# Nanobody interface with Chloroflexota arsenate reductase

Target, arsenate reductase from Chloroflexota (possibly a single domain of it): MSAEEIKKLSKMSSVDEMFAWRSPSSKPYRDLRGKATDDELIEMMVNEPRFIRRPILTDWSQVVFGFKQGAYDELI

Starting nanobody (VHH): QLQLVESGGGLVQAGGSMRLSCAASGTILIGLTGWHRQAPGKQRELVAKIFRHVTIYDDSVKGRFTISRDNTKNTVYLQMNSLKVEDTAVYYCAAYLLGHPSVKYWGQGTQVTVSS

The two are predicted to dock like this:
């Protein structure tokens, strides 16, 4: 996924919501949450796709990252 | 392949200062890097880590130690001030690969001994 696509999706929600903080790949970086800049996290997601929460559900006006009960009810 | 070489350790009196260096050769460091230490009879523990400009410290060293990185030299530093006897340990440089959950590369270690 390109940096431009990551930026576009994260603007519909947030970089913090897009980043896969619970993934095993993220374990050494979890205490950067709230300290790293959005650009630093985006750079991480560009270089390692495992840092992006999946699945991604979007109609390009709203986005949902990961599985959340009831989250899909807001998208048509 | 990445190699990490620590330097700057030695004997210092309590209250003193010392700077450790970790030179990386081969691949440029792009992921999380830092310092761990192992005192005699204890487990290796995190001291400090750095990613870009973000630094994280163990509570026992906050305000006394400063981690930094010089990207042009591919080198990570640990400035240790107000040293205490309990800081005595072998200090290891550590590097993660991006997306890997554990330390991928360790240096051979450098001894720091703080005398009272």
């Amino acid at each position: 996924m390109s940096a431009e696509e990551i930026k576009k999706l994260s603007k519909m929600s947030s970089v913090d919501e897009m980043f896969a903080w619970r993934s095993p790949s993220s374990k050494p970086y979890r205490d950067l949450r709230g300290k790293a800049t959005d650009d630093e996290l985006i750079e991480m997601m560009v270089n390692e796709p495992r840092f992006i929460r999946r699945p991604i559900l979007t109609d390009w006006s709203q986005v949902v990252f990961g599985f959340k009960q009831g989250a899909y009810d807001e998208l048509i | 392949q990445l190699q990490l070489v620590e330097s700057g350790g030695g004997l210092v009196q309590a209250g003193g200062s010392m700077r450790l260096s970790c030179a990386a050769s081969g691949t440029i460091l792009i992921g999380l890097t830092g310092w761990h230490r192992q005192a005699p009879g204890k487990q290796r523990e995190l001291v400090a880590k750095i990613f870009r400009h973000v630094t994280i410290y163990d509570d026992s060293v906050k305000g006394r130690f400063t981690i930094s990185r010089d990207n042009t030299k591919n080198t990570v530093y640990l400035q240790m001030n107000s040293l205490k006897v309990e800081d005595t340990a072998v200090y290891y440089c550590a590097a993660y690969l991006l997306g890997h959950p554990s330390v991928k590369y360790w240096g051979q270690g450098t001894q720091v001994t703080v005398s009272s």

The site consisted mainly of the target's helical residues S25, P28, Y29, D31, L32, D39, E40, E43, M44, N47, R50 and F51, with K35, A36, T37 and E48 in loops. Numbering is sequential along each chain and follows no antibody scheme.

In the starting binder, L32 of CDR1 lay against target P28 and Y29. CDR2 used K49, F51, R52, V54 and I56 to cover a surface running from target P28 to M44. In CDR3, Y96 rested on target P28, L98 sat by target F51, and G99 reached target S25.

Nothing here was measured in a binding experiment: all structures and outcomes are computational predictions. Each design was built on the current lead, initially the starting nanobody, and compared with it.

## The CDR2 and CDR3 loops

The first design was K49R/P101L. In CDR2, K49 had formed a hydrogen bond to the backbone of target P28 and a salt bridge with target D31, while P101 in CDR3 had only grazed target P24 and P28. The calculation disfavored the pair. No reliable binding pose emerged, so new contacts could not be assigned. Arginine keeps the charge but may have fitted the lysine's partners poorly, or losing proline may have loosened CDR3.

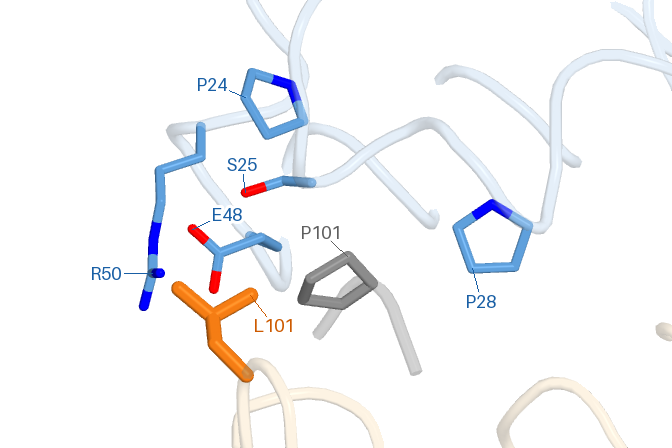
Binder P101L laid onto the earlier pose, with the old side chain gray, the new one orange, and target P24, S25, P28, E48 and R50 blue. Only one of the repeated predictions is pictured each time, with dashes for its possible hydrogen bonds; the text counts only contacts that most of the models share.

H53T/G99F also altered both loops. Binder H53 had lightly touched target E40, and the backbone of G99 had hydrogen-bonded to target S25. This design was disfavored, and its placement on the target was uncertain. An aromatic ring in place of flexible glycine could have crowded or reshaped CDR3, although the threonine may have contributed too.

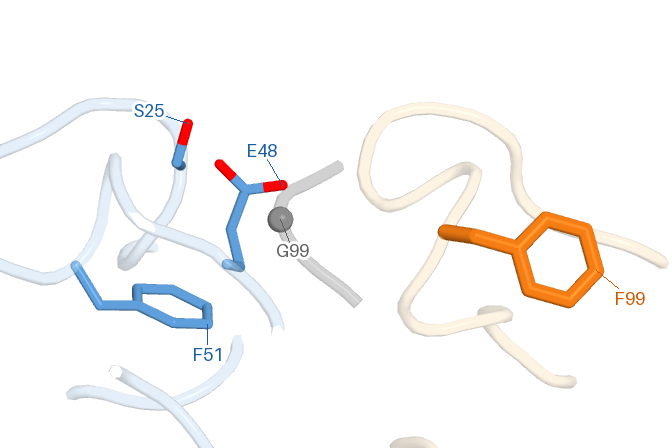
Binder G99F laid onto the earlier pose, near target S25, E48 and F51.

G99R on its own put a long, positive side chain on the residue whose backbone had bonded to target S25. The calculation showed no real preference, and the substitution was not kept. R99 lost that bond and merely brushed target N47, E48 and R50. Meanwhile, binder L32 gained a backbone hydrogen bond to target Y29, and P101 settled against target S25 and E48. These gains may have offset the loss.

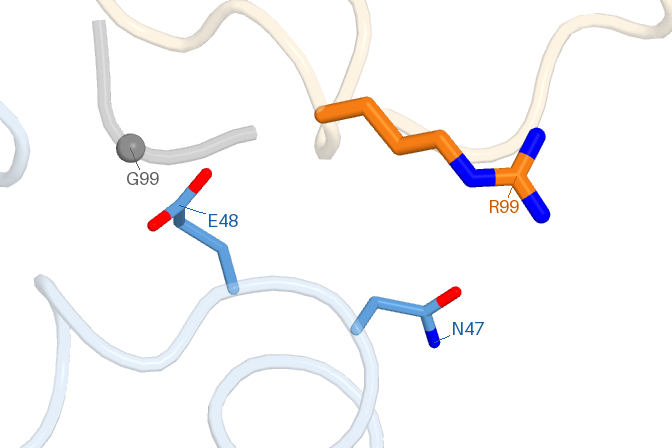
Binder G99R near target N47 and E48, with the old binder laid onto the new pose.

R52K exchanged one basic residue for another in CDR2, where arginine had leaned on target E40 and formed a salt bridge with target E43. The result was neutral, leaving the current lead in place. Lysine reproduced both interactions, suggesting that either long, positive side chain could serve in this background.

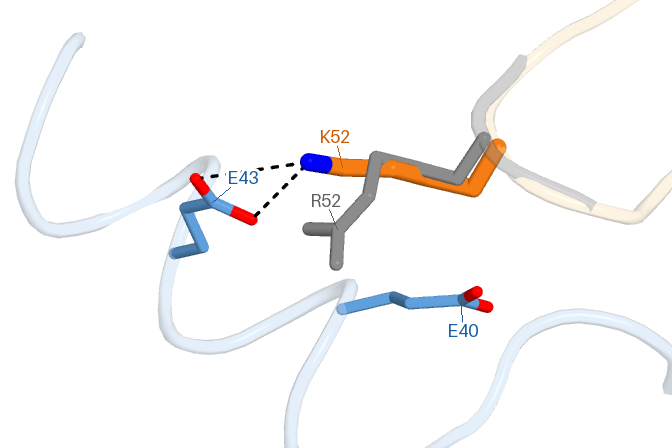
Binder R52K beside target E40 and E43.

S102I replaced a small polar CDR3 residue that had made only glancing contact with target P28. It was neither favored nor disfavored, and serine stayed. The isoleucine found no consistent partner on the target, so its extra hydrophobic surface probably went unused.

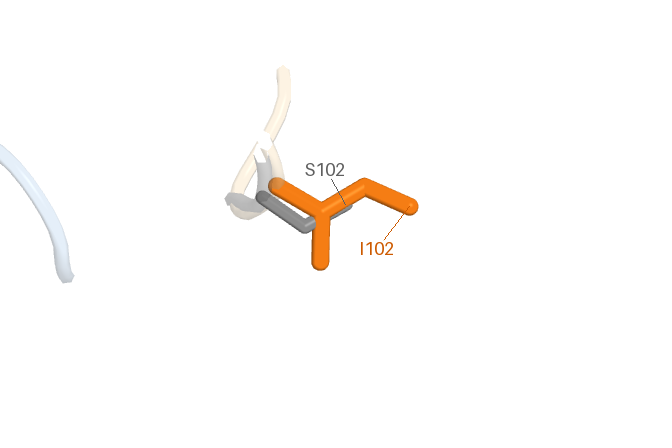
Binder S102I, with no target residue close enough to be drawn.

In I56K/G99I, CDR2 exchanged an isoleucine that had rested on target D31 and K35, and CDR3 exchanged the glycine bonded to target S25. The combination was disfavored by the calculation, which could not settle on a pose. The new lysine might have been repelled by target K35 despite the nearby acid, or a β-branched residue at 99 might have strained the loop. The two effects could not be separated.

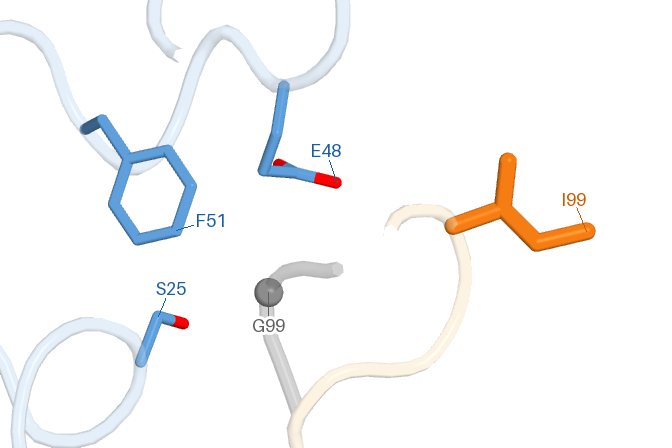
Binder G99I laid onto the earlier pose, near target S25, E48 and F51.

## CDR3 beside target N47

L98I moved the branch point of a binder side chain that had nestled among target Y29, M44, N47 and F51. The design came out about level with the current lead and was not adopted. I98 lay against target E48 and F51, which suggested that the exact packing of the leucine was dispensable when another hydrophobic residue took its place.

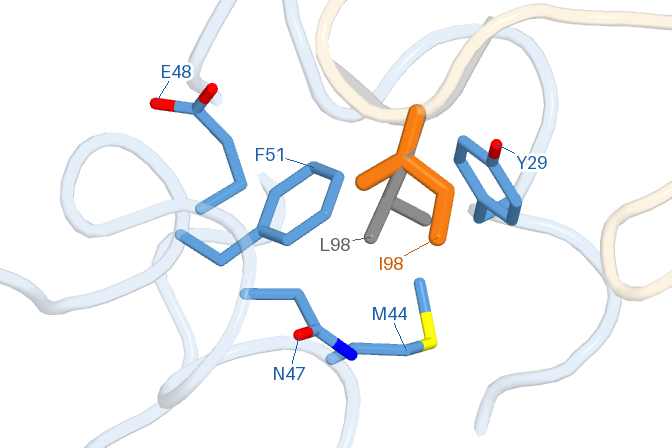
Binder L98I with target Y29, M44, N47, E48 and F51.

G99N introduced a short, polar amide where the binder's glycine had bonded to target S25. The calculation favored it, and it became the current lead. N99 itself only skimmed target N47. Around it, binder P101 gained packing against target E48 and F51, while L98 gave up its packing with target Y29, M44 and F51. The benefit may have come from repositioning CDR3, since the asparagine's own contact explained little.

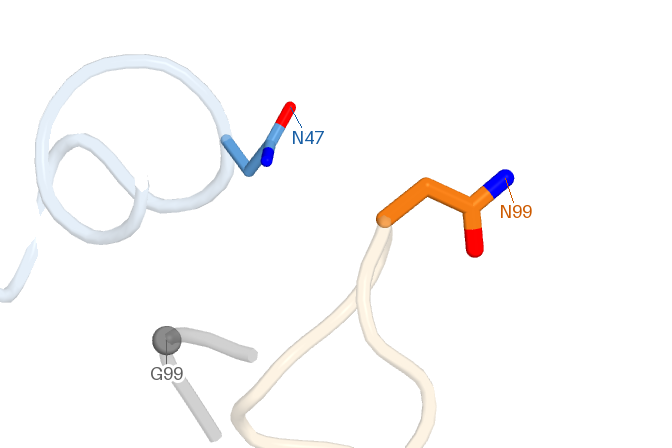
Binder G99N near target N47, with the old binder laid onto the new pose.

## CDR1 and CDR2 along the target helices

F51Y/N99D added a hydroxyl to the CDR2 ring that now lay on target L32, E40 and M44, and placed an acid at the CDR3 position grazing target N47. The pair was favored, and both substitutions were carried forward. Y51 preserved the ring's packing and added a hydrogen bond to target E43, while D99 remained at the fringe of target N47. Tyrosine plausibly suited a hydrophobic patch bordered by a carboxylate, but neither substitution was tested alone.

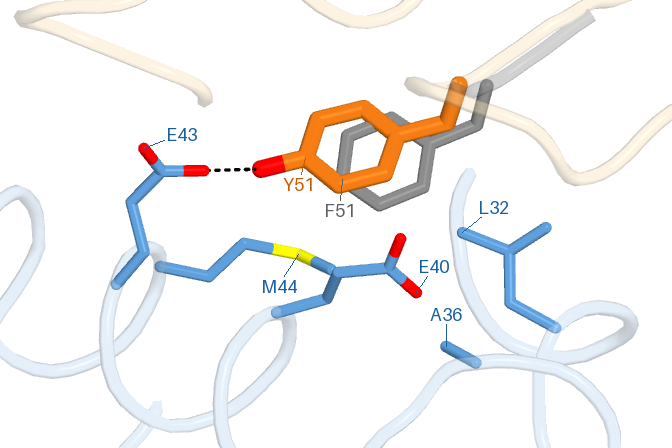
Binder F51Y with target L32, A36, E40, E43 and M44.

L32V/R52K shortened the CDR1 leucine that had covered target P28 and Y29, and replaced the arginine that had touched target E40 and paired with target E43. The calculation disfavored this design. Binder V32 contacted target Y29 through packing and a backbone hydrogen bond but no longer covered P28, while K52 retained the arginine's contacts. Binder Y51 traded its packing on target E40 and its bond to E43 for contact with Y29. Binder L98 lost a backbone bond to target N47, and P101 gained contact with target S25. The smaller valine may have let the binder shift, though a role for the lysine could not be excluded.

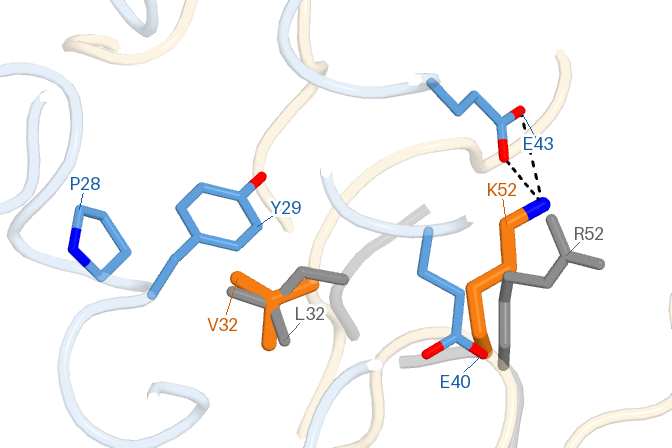
Binder L32V/R52K with target P28, Y29, E40 and E43.

V54T swapped a methyl group for a hydroxyl on a CDR2 residue that had sat against target L32 and K35. Favored by the calculation, this design became the current lead. T54 lay on target K35 and A36 and hydrogen-bonded to target E40 through both backbone and side chain. Binder H53 also gained a backbone bond to that glutamate. Binder I56 picked up target K35 and L98 picked up target E43, although Y51 left target L32. Threonine probably worked by keeping valine's shape while offering a donor to the nearby acid.

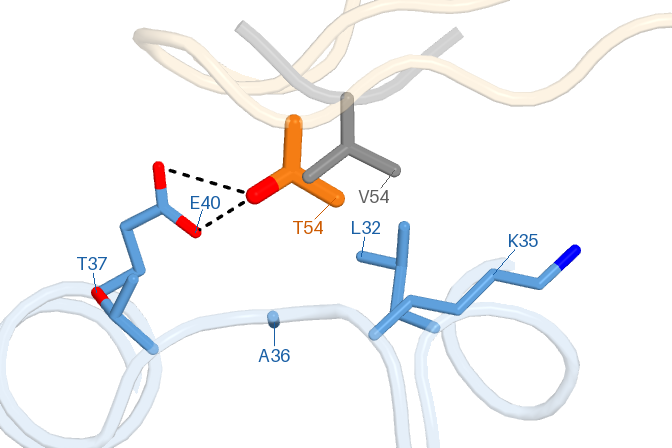
Binder V54T with target L32, K35, A36, T37 and E40.

I56F placed an aromatic ring where the binder's isoleucine had fitted against target D31, L32 and K35. It was strongly disfavored. Of those partners, F56 kept only D31. Binder L32 and Y51 made new contacts with target Y29, and K49 added packing on target D31, but CDR3 lost the L98 contacts with target E43 and N47 and the P101 backbone bond to target Y29. The rigid ring was probably too large for this spot and displaced the binder.

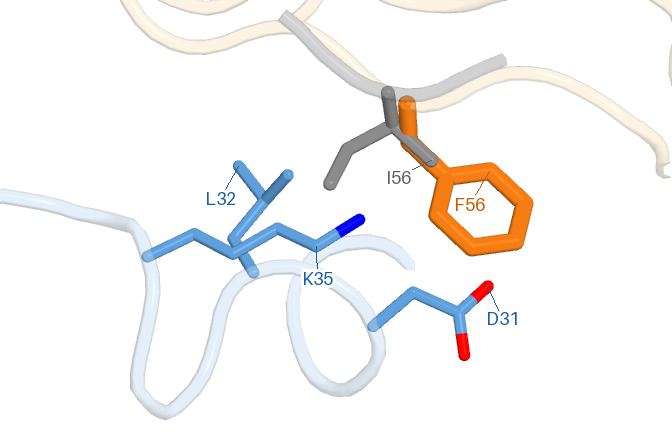
Binder I56F beside target D31, L32 and K35.

H53S trimmed a CDR2 residue whose backbone had bonded to target E40. The calculation was essentially indifferent, so histidine was retained. Serine kept the backbone bond and added a side-chain bond to the same glutamate. That extra bond may have done little more than replace interactions with water.

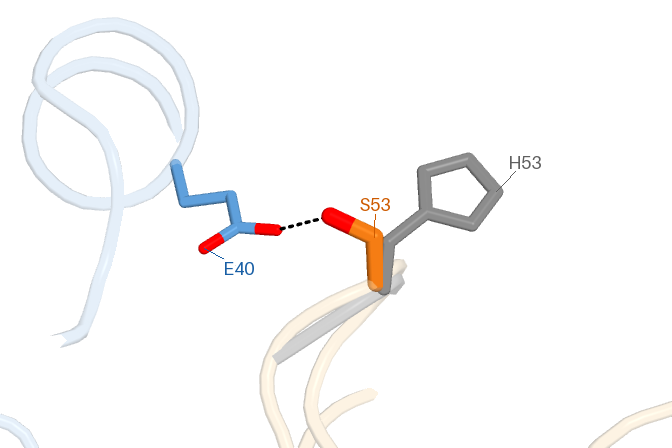
Binder H53S beside target E40.

## Polar contacts across the site

L98N put an amide of similar size in place of the CDR3 leucine, which had rested on target E43 and made a backbone hydrogen bond to target N47. This substitution was disfavored. N98 kept neither interaction and simply lay against target N47. Binder P101 exchanged packing on target N47 for packing on Y29, and S102 lost hydrogen bonds to target E48 and R50. Given the earlier tolerance of isoleucine, a nonpolar side chain here probably helped to seat the loop.

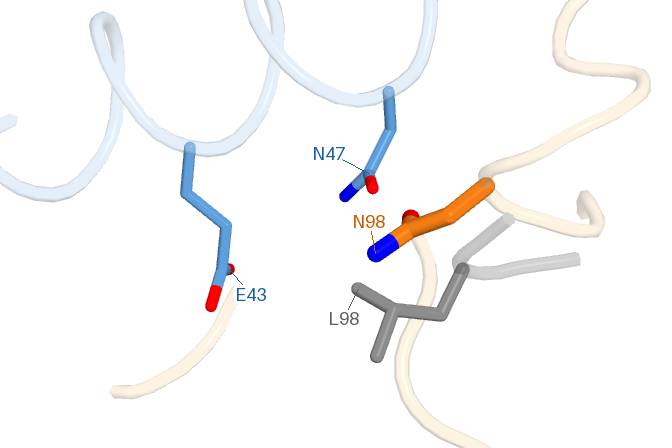
Binder L98N with target E43 and N47.

K49N shortened and neutralized the CDR2 lysine that had linked the backbone of target P28 with the carboxylate of target D31. The calculation disfavored it by a wide margin. N49 had no stable contact with the target. Binder I56 also lost target K35, and L98 lost target E43 and N47. New contacts from binder L32, Y51 and R52 did not compensate. Asparagine likely lacked both the reach and the charge needed here.

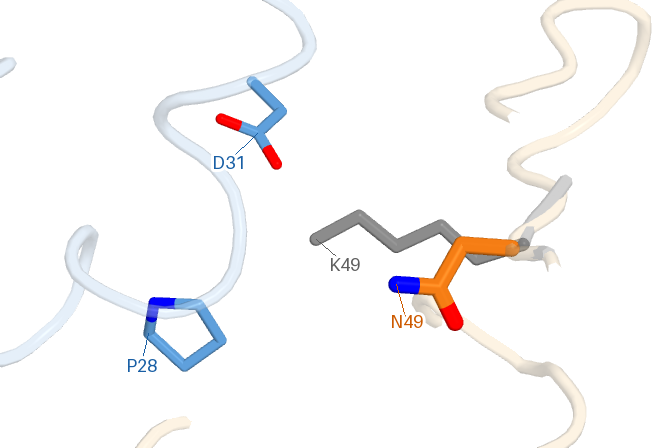
Binder K49N with target P28 and D31.

R52K was then tested alone on the current lead, in which the arginine lay against target E40 without a salt bridge to E43. In this background it was disfavored. K52 touched both glutamates and formed a salt bridge with target E43, while binder L98 lost its contact with that residue. The contacts did not clearly explain the result, though the lysine may have competed with L98 for the same surface.

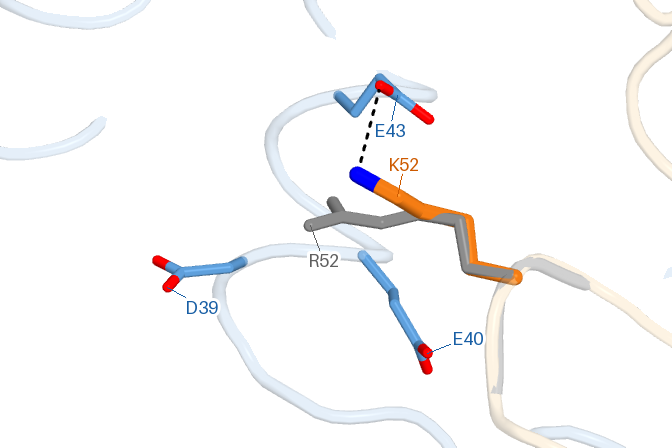
Binder R52K with target D39, E40 and E43.

## The whole interface

The best design overall carried F51Y/V54T/G99D relative to the start: QLQLVESGGGLVQAGGSMRLSCAASGTILIGLTGWHRQAPGKQRELVAKIYRHTTIYDDSVKGRFTISRDNTKNTVYLQMNSLKVEDTAVYYCAAYLLDHPSVKYWGQGTQVTVSS

The calculation strongly favored it over the starting nanobody, although confidence in its predicted interface was only moderate.

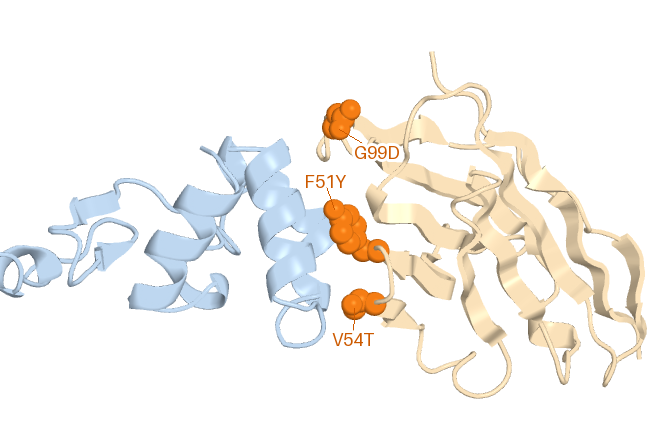
The final complex, with the target pale blue, the binder pale orange and the side chains of F51Y/V54T/G99D as orange spheres.

The predictions favored a binder whose CDR2 combined close packing with hydrogen-bond donors facing the target's acids. Position 49 called for lysine, reaching target D31 and the backbone of P28, and position 56 for a compact aliphatic residue against target D31, L32 and K35. Threonine at 54 was preferred to valine beside target E40. Tyrosine at 51 covered target M44 and bonded to E43, though it was only assessed together with N99D. Arginine was preferred at 52 in the final background, while 53 accepted histidine or serine.

In the other loops, the favored binder kept L32 and Y96 over target P28, a hydrophobic residue at 98, and a short polar or acidic residue at 99. Binder P101 and S102 engaged the target around E48, R50 and F51.

The predictions argued most strongly against a short neutral residue at 49 and an aromatic ring at 56, and also against a polar amide at 98. Bulky hydrophobic residues at 99 and a smaller residue at binder position 32 remained suspect, but appeared only in paired substitutions. An added hydrogen bond or salt bridge was not enough on its own to make a design favored, so each needs to be weighed against what happens in the neighboring loops.